# Designing a minibinder for a cyclophilin TM1367-like protein

The target is a cyclophilin TM1367-like domain-containing protein from Bacteroidota.

Target sequence: MMINIRFPRYRVEAELYDTPTGHALYDSLPITRNVIRWGDEIYFEVPVTSILEPGAKAEVQAGDLAYWPNMPAFCIFFGPTPVSRGAQPVAASPVNVVGRLKVLDLQQLKGIHEGENVTLERVS

Starting binder: LNLPDPETMTADELRDQIPFLQKALAAHNAFFERLGIPLQEADQDAQDAYKDGIRRSQARLAELQ

Structure prediction before any mutation:
């Protein structure tokens, strides 16, 4: 399932995986929120109730999209977080990995600041 | 959360690991505090893993010195 992640000055395509949480997210689009930052993670609340699925984990990869049930949040990981030892992104607690960015542009993603607008939308 | 077993680490690795685990525990606590999520509702398993990792790493380093 293809989506756009749209910021004021940057847009990237992403894929949502064929999982229960991925479908619930896709069916809830569009979503518009304001970015929260945690190291090289962007996250924001989503109106999606889901549970942790088999394979939920905290240690993820740059370019991963995830669902964090505690907020609940949609998460975009693109580098280390404050709990990472090295370059690997690590969530504060287990997440469902629900998709991936089609392109990982670190320069663009690192330039997106806390409070900026973000829209998740279906690709037509 | 997959932390390495301190019994498989060298003294130099443990000297680096302990400060990292301490920083990670503090960052984890700060993350939930910022969001207003009570510590009872925070991921206690991760906090317990960091605390246990610190304790076991300190004990192992002492054995190797």
């Amino acid at each position: 399932m293809m989506i756009n992640i749209r910021f004021p000055r940057y847009r990237v395509e992403a894929e949502l995986y064929d999982t229960p949480t991925g479908h619930a997210l896709y069916d809830s689009l569009p979503i518009t929120r304001n970015v929260i930052r945690w190291g090289d993670e962007i996250y924001f609340e989503v109106p999606v109730t889901s549970i942790l699925e088999p394979g939920a984990k905290a240690e993820v990869q740059a370019g991963d999209l995830a669902y964090w049930p505690n907020m609940p949040a949609f998460c975009i990981f693109f580098g280390p977080t404050p709990v990472s030892r090295g370059a690997q992104p690590v969530a504060a607690s287990p997440v469902n990995v629900v998709g991936r960015l089609k392109v990982l542009d670190l320069q663009q993603l690192k330039g997106i600041h806390e409070g900026e607008n973000v829209t998740l939308e279906r690709v037509s | 959360l997959n932390l390495p077993d301190p019994e498989t680490m060298t003294a130099d690795e443990l000297r680096d690991q302990i400060p990292f685990l301490q920083k990670a525990l503090a960052a984890h606590n700060a993350f939930f505090e910022r969001l207003g999520i009570p510590l009872q509702e925070a991921d206690q398993d991760a906090q317990d893993a960091y605390k246990d990792g610190i304790r076991r790493s300190q004990a192992r380093l002492a054995e190797l010195q």

Every structure here is a computed model and every binding outcome a prediction, not a measurement.

## Helix 1 and the connecting loop

What does P38→E do in the binder's connecting loop, where proline has no lasting target contact? It brings a large predicted loss, and the starting design remains the incumbent. The variant cannot be placed reliably on the target; perhaps proline's rigidity helps shape the loop.

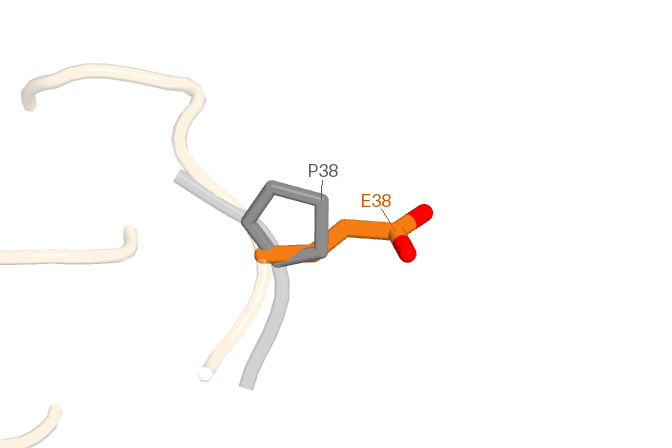
P38→E overlaid on the earlier pose, with the old side chain gray, the new orange, and no target residue (blue in other close-ups) near enough to draw. Throughout, dashed lines are the polar contacts of just the one model drawn; a bond that most other predictions lack is treated as absent in the text.

Binder F20 rests on target V83, S84 and R85, while binder R34 hydrogen-bonds to the target's R37 backbone and pairs with its E114. How does F20→I/R34→P fare? It is a far poorer predicted binder, with no dependable placement. Proline may disrupt helix 1, but the two effects cannot be separated.

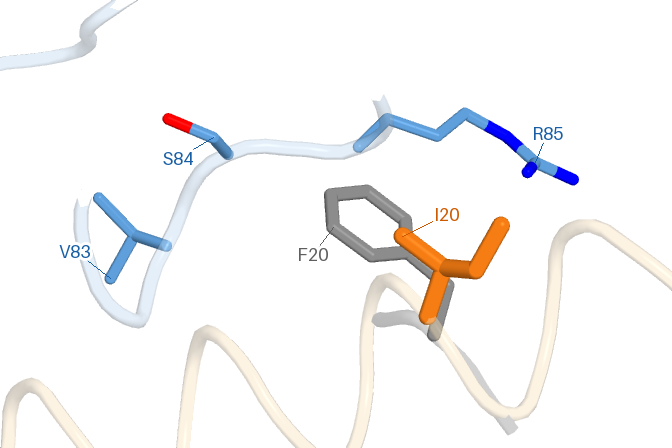
F20→I overlaid on the earlier pose, beside target V83, S84 and R85.

What about F20→R/F31→Y, which alters both the ring on target V83–R85 and the ring among target W38, Y43, W68 and A92? The pair is far inferior by the score. The binder relocates, putting R20 on target P47 and Y31 on target D18, T19 and P20. Added polarity may suit the original site poorly.

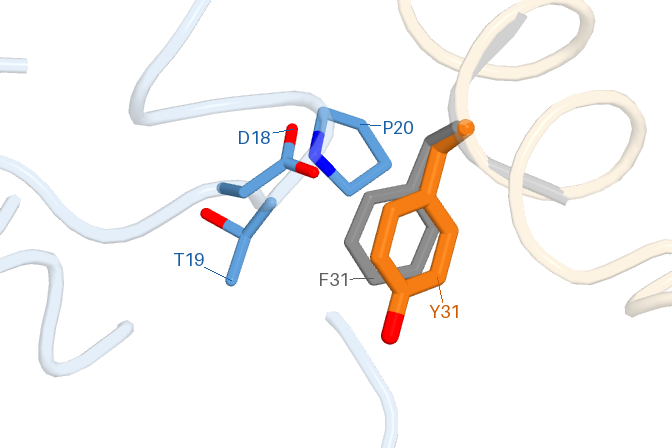
F31→Y near target D18, T19 and P20, with the old binder overlaid on the new pose.

Binder Q17 hydrogen-bonds to target R85, and binder P38 has no regular partner. What follows from Q17→E/P38→E? This step is a predicted gain, and both replacements enter the incumbent. E17 forms a salt bridge with target R85 and E38 grazes target N70, though some contacts with target E59, A92 and S93 go. Since P38→E alone is harmful, the new charge pair probably supplies the benefit.

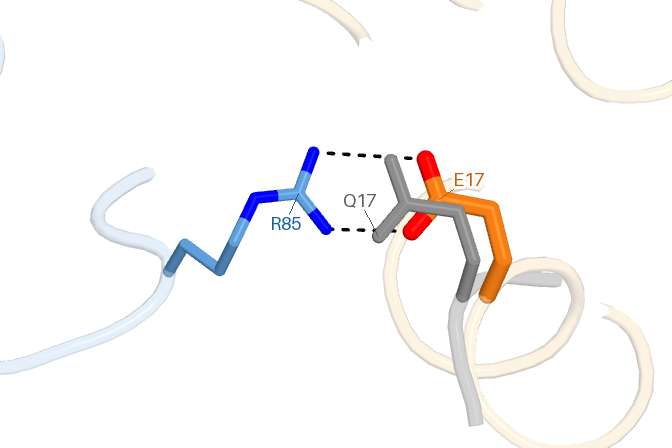
Q17→E beside target R85.

## The N-terminus and the face of helix 1

Binder P4 lies against target R85, and binder F31 among target W38, Y43, W68 and A92. What happens with P4→W/F31→I? It is predicted to destabilize the complex greatly. W4 still meets target R85, but I31 retains only target W38, suggesting that a branched chain cannot cover the ring's footprint.

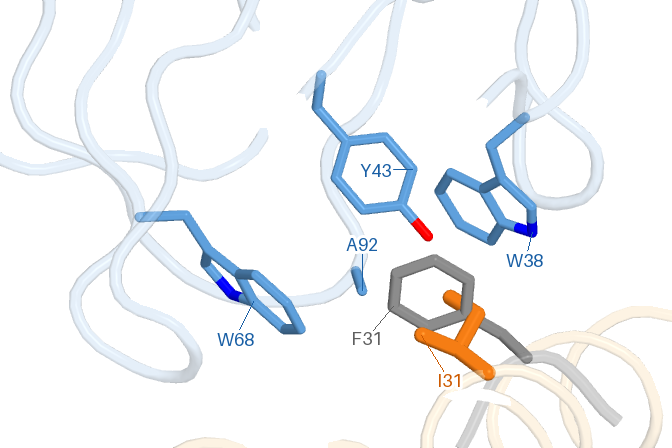
F31→I with target W38, Y43, W68 and A92.

How does F20→W, enlarging the ring on target V83, S84 and R85, compare? The predicted loss is large. W20 gains a hydrogen bond to the target's S84 backbone but leaves its V83, and binder R34 releases the target's R37 backbone. The indole may be too bulky to sit as phenylalanine does.

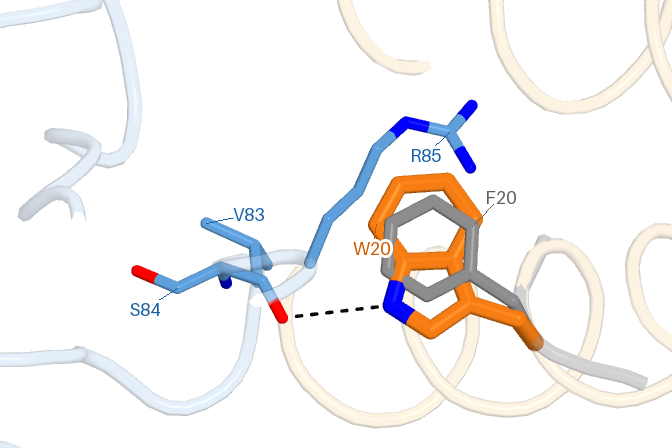
F20→W with target V83, S84 and R85.

Binder L1 skims target E59 and V90, and binder I37 leans on target W68 and N70. Does L1→R/I37→F matter? The score is essentially level, so the incumbent stays. R1 hydrogen-bonds to the backbone of target A91 and A92, and F37 meets target W68 and M71. Binder N2 loses its backbone bond to target E59, possibly offsetting these additions.

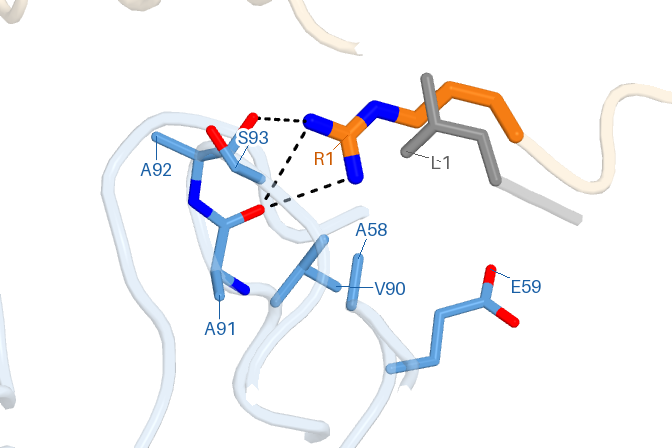
L1→R with target A58, E59 and V90–S93.

What comes of K23→R/F31→Y, given that binder K23 only brushes target P82 while binder F31 sits among target W38, Y43, W68 and A92? The result is a much poorer predicted binder. R23 finds no steady partner, and binder R34 loses its bond to target R37. Y31 keeps the ring's packing and even hydrogen-bonds to target Y43, so the contacts do not readily explain the drop.

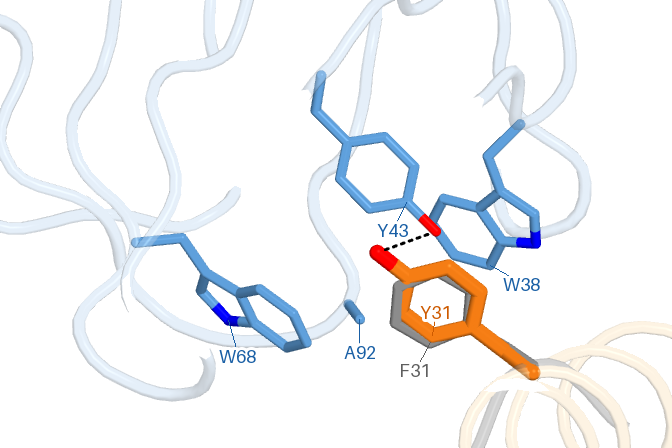
F31→Y with target W38, Y43, W68 and A92.

What if F20→L puts an aliphatic chain in place of the ring on target V83–R85? By the score, it is far inferior. The binder adopts another pose, with L20 against target W38, V83 and A92. Hydrophobicity alone seems insufficient to hold the original arrangement.

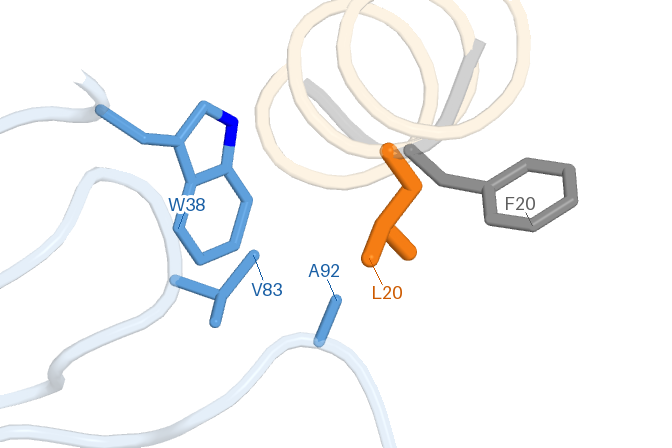
F20→L near target W38, V83 and A92, with the old binder overlaid on the new pose.

## The loop, helix 2 and the middle of helix 1

Binder E38 lightly touches target N70, and binder D43 now hydrogen-bonds to target N70 and S93. Where does E38→K/D43→N lead? It leads to a large predicted loss. Neither new residue keeps a steady target contact. Losing the aspartate's bonds is a plausible cause, although the loop's charge reversal may contribute.

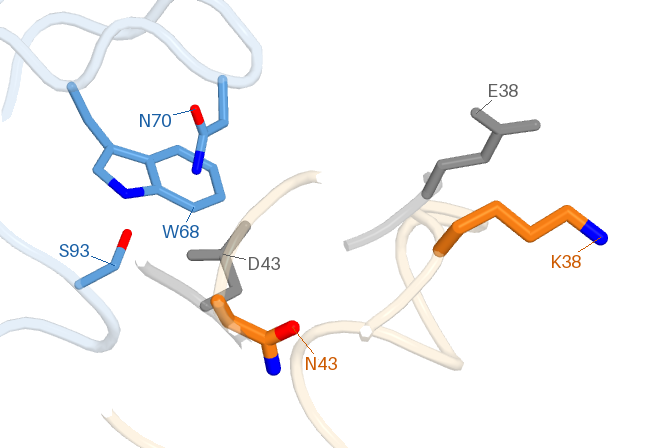
E38→K/D43→N with target W68, N70 and S93.

Binder A27 sets its methyl group against target P82. What does A27→L do? It is predicted to destabilize the complex severely. No reliable pose emerges, which suggests that leucine lacks room here.

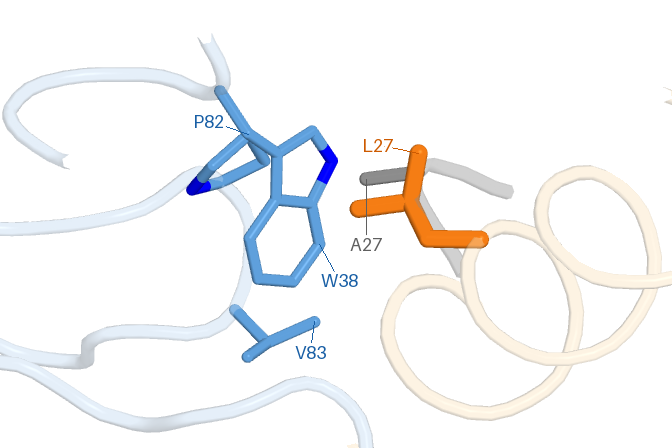
A27→L with target W38, P82 and V83.

And A27→Y/A42→L, replacing the alanine on target P82 and another that just reaches target S93 and P94? This is a far poorer predicted binder, with no trustworthy placement. Crowding at position 27 would fit both leucine and tyrosine, though L42's share is unknown.

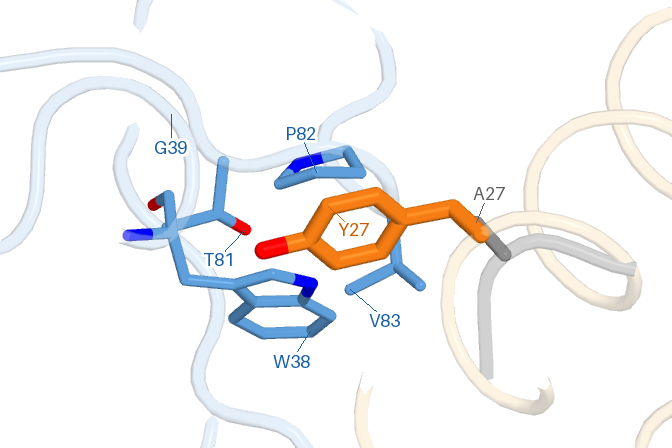
A27→Y overlaid on the earlier pose, near target W38, G39 and T81–V83.

Binder A24 touches target V83, while binder H28 rests on target A92 and hydrogen-bonds to its backbone. How does A24→M/H28→W perform? It is inferior by the score. Those contacts survive and W28 also reaches target V83, but helix 1 loses contacts with target S84, P82 and R37. The added bulk may nudge the helix outward.

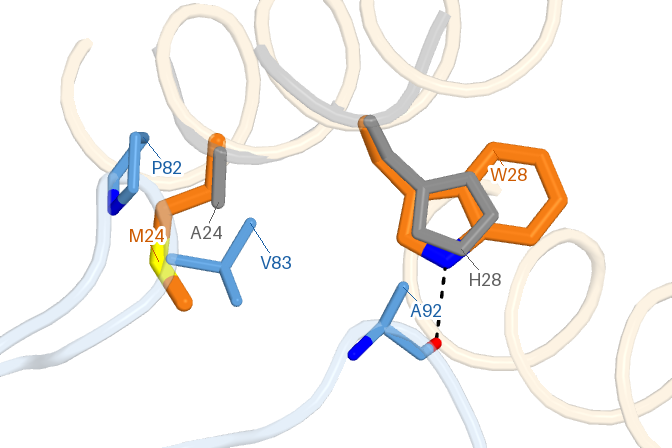
A24→M/H28→W with target P82, V83 and A92.

## Around target W38, V83 and A92

Binder N2 bonds through its backbone to target E59, and binder F31 nestles among target W38, Y43, W68 and A92. What is the effect of N2→H/F31→S? A large predicted loss follows. H2 preserves the backbone bond, whereas S31 scarcely reaches target W38, making the missing ring the likelier cause.

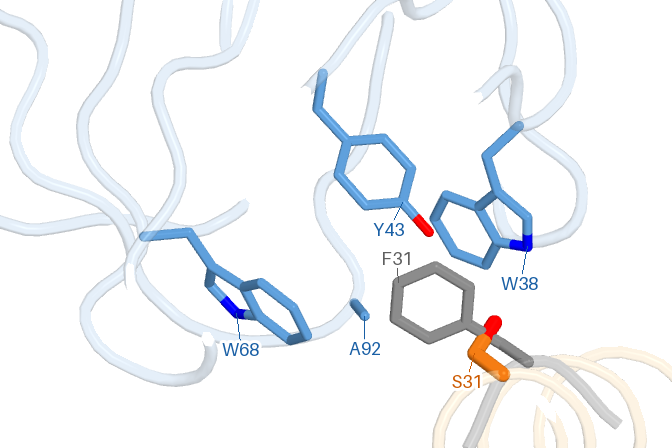
F31→S with target W38, Y43, W68 and A92.

Target V83 contacts binder A24 and, faintly, binder Y50. How does A24→M/Y50→F turn out? It is predicted to destabilize the complex strongly. M24 stays on target V83, F50 has no lasting contact, and helix 1 loses contacts with target S84 and R37. Both M24 variants share those losses, implicating methionine without isolating it.

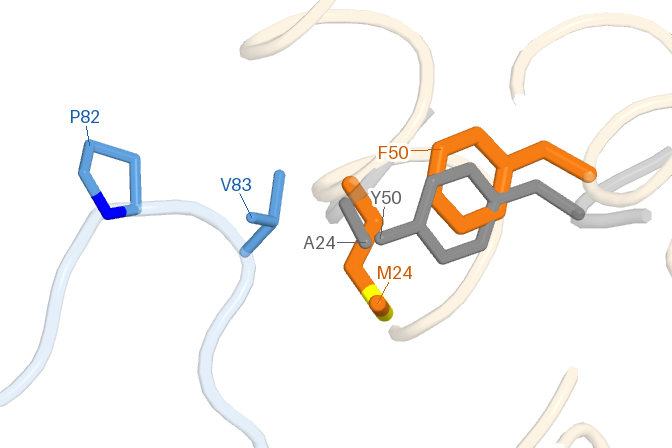
A24→M/Y50→F with target P82 and V83.

What does L1→H/F20→W do, changing the leucine that skims target E59 and V90 and the ring on target V83–R85? It gives a poorer predicted binder, though the drop is smaller than with F20→W alone. W20 again trades target V83 for a backbone bond to target S84. H1 makes only glancing contacts, which do not clearly explain the milder loss.

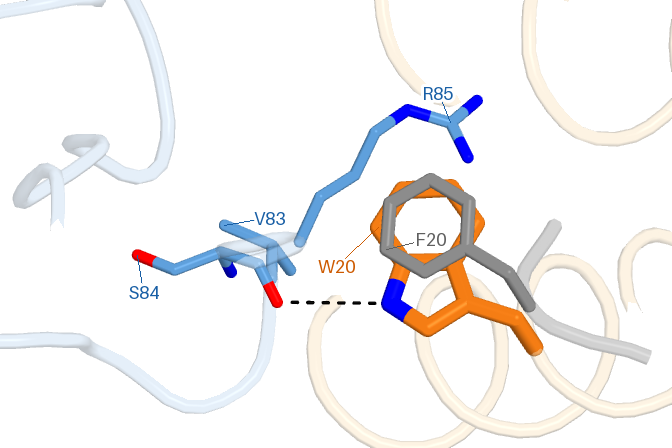
F20→W beside target V83, S84 and R85.

Binder H28 both lies against target A92 and hydrogen-bonds to its backbone. What happens with H28→F? The variant is a better predicted binder and becomes the incumbent. F28 keeps the packing without the hydrogen bond. A nonpolar ring may be easier to bury here than histidine, while needing less room than tryptophan.

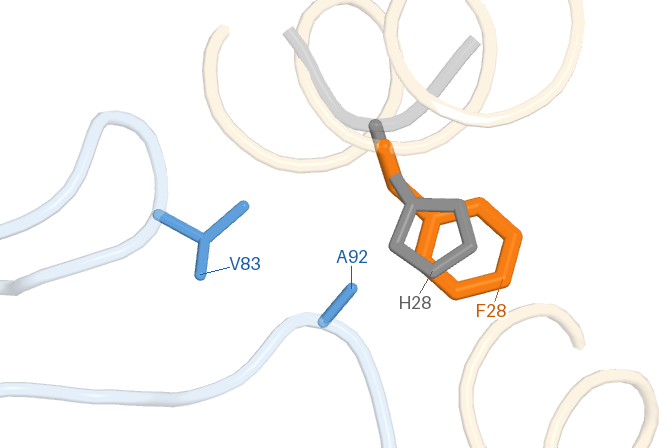
H28→F with target V83 and A92.

## The whole interface

The best design carries Q17→E/H28→F/P38→E. It is far superior to the start by the score, and its interface is modelled with confidence.

Final binder: LNLPDPETMTADELRDEIPFLQKALAAFNAFFERLGIELQEADQDAQDAYKDGIRRSQARLAELQ

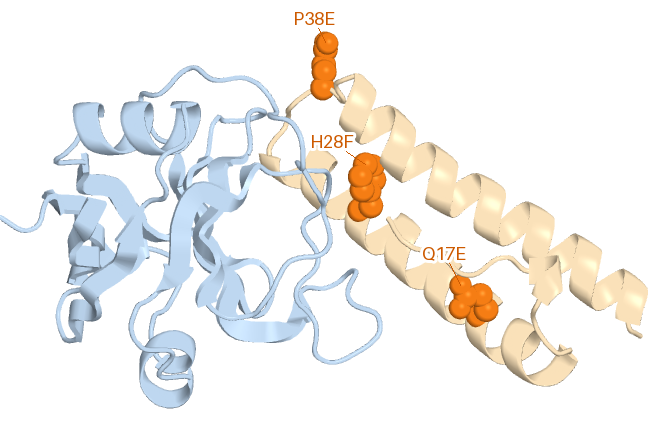
The final complex, with the target pale blue, the binder pale orange and the side chains changed from the start as orange spheres.

The predictions favor a helix presenting phenylalanines: F20 against target S84 and R85, F28 on target A92, and F31 among target W38, Y43, W68 and A92. Between them, they favor alanine at binder positions 24 and 27, close to target V83 and P82. Hydrophobic binder residues F32, L35 and I37 cover target W68, although none is tested alone.

Around this core, the favored design pairs binder E17 with target R85, binder R34 with target E114, and binder D43 with target N70 and S93. The evidence is most direct for E17; binder E38 is carried along with no demonstrated benefit of its own.

The predictions argue against replacing binder F20 or F31, even with related aromatics, and against added bulk at position 27 and probably 24. Proline within helix 1 and removal of binder D43 are also suspect. Well-fitted nonpolar packing appears to count for more in this core than an extra hydrogen bond.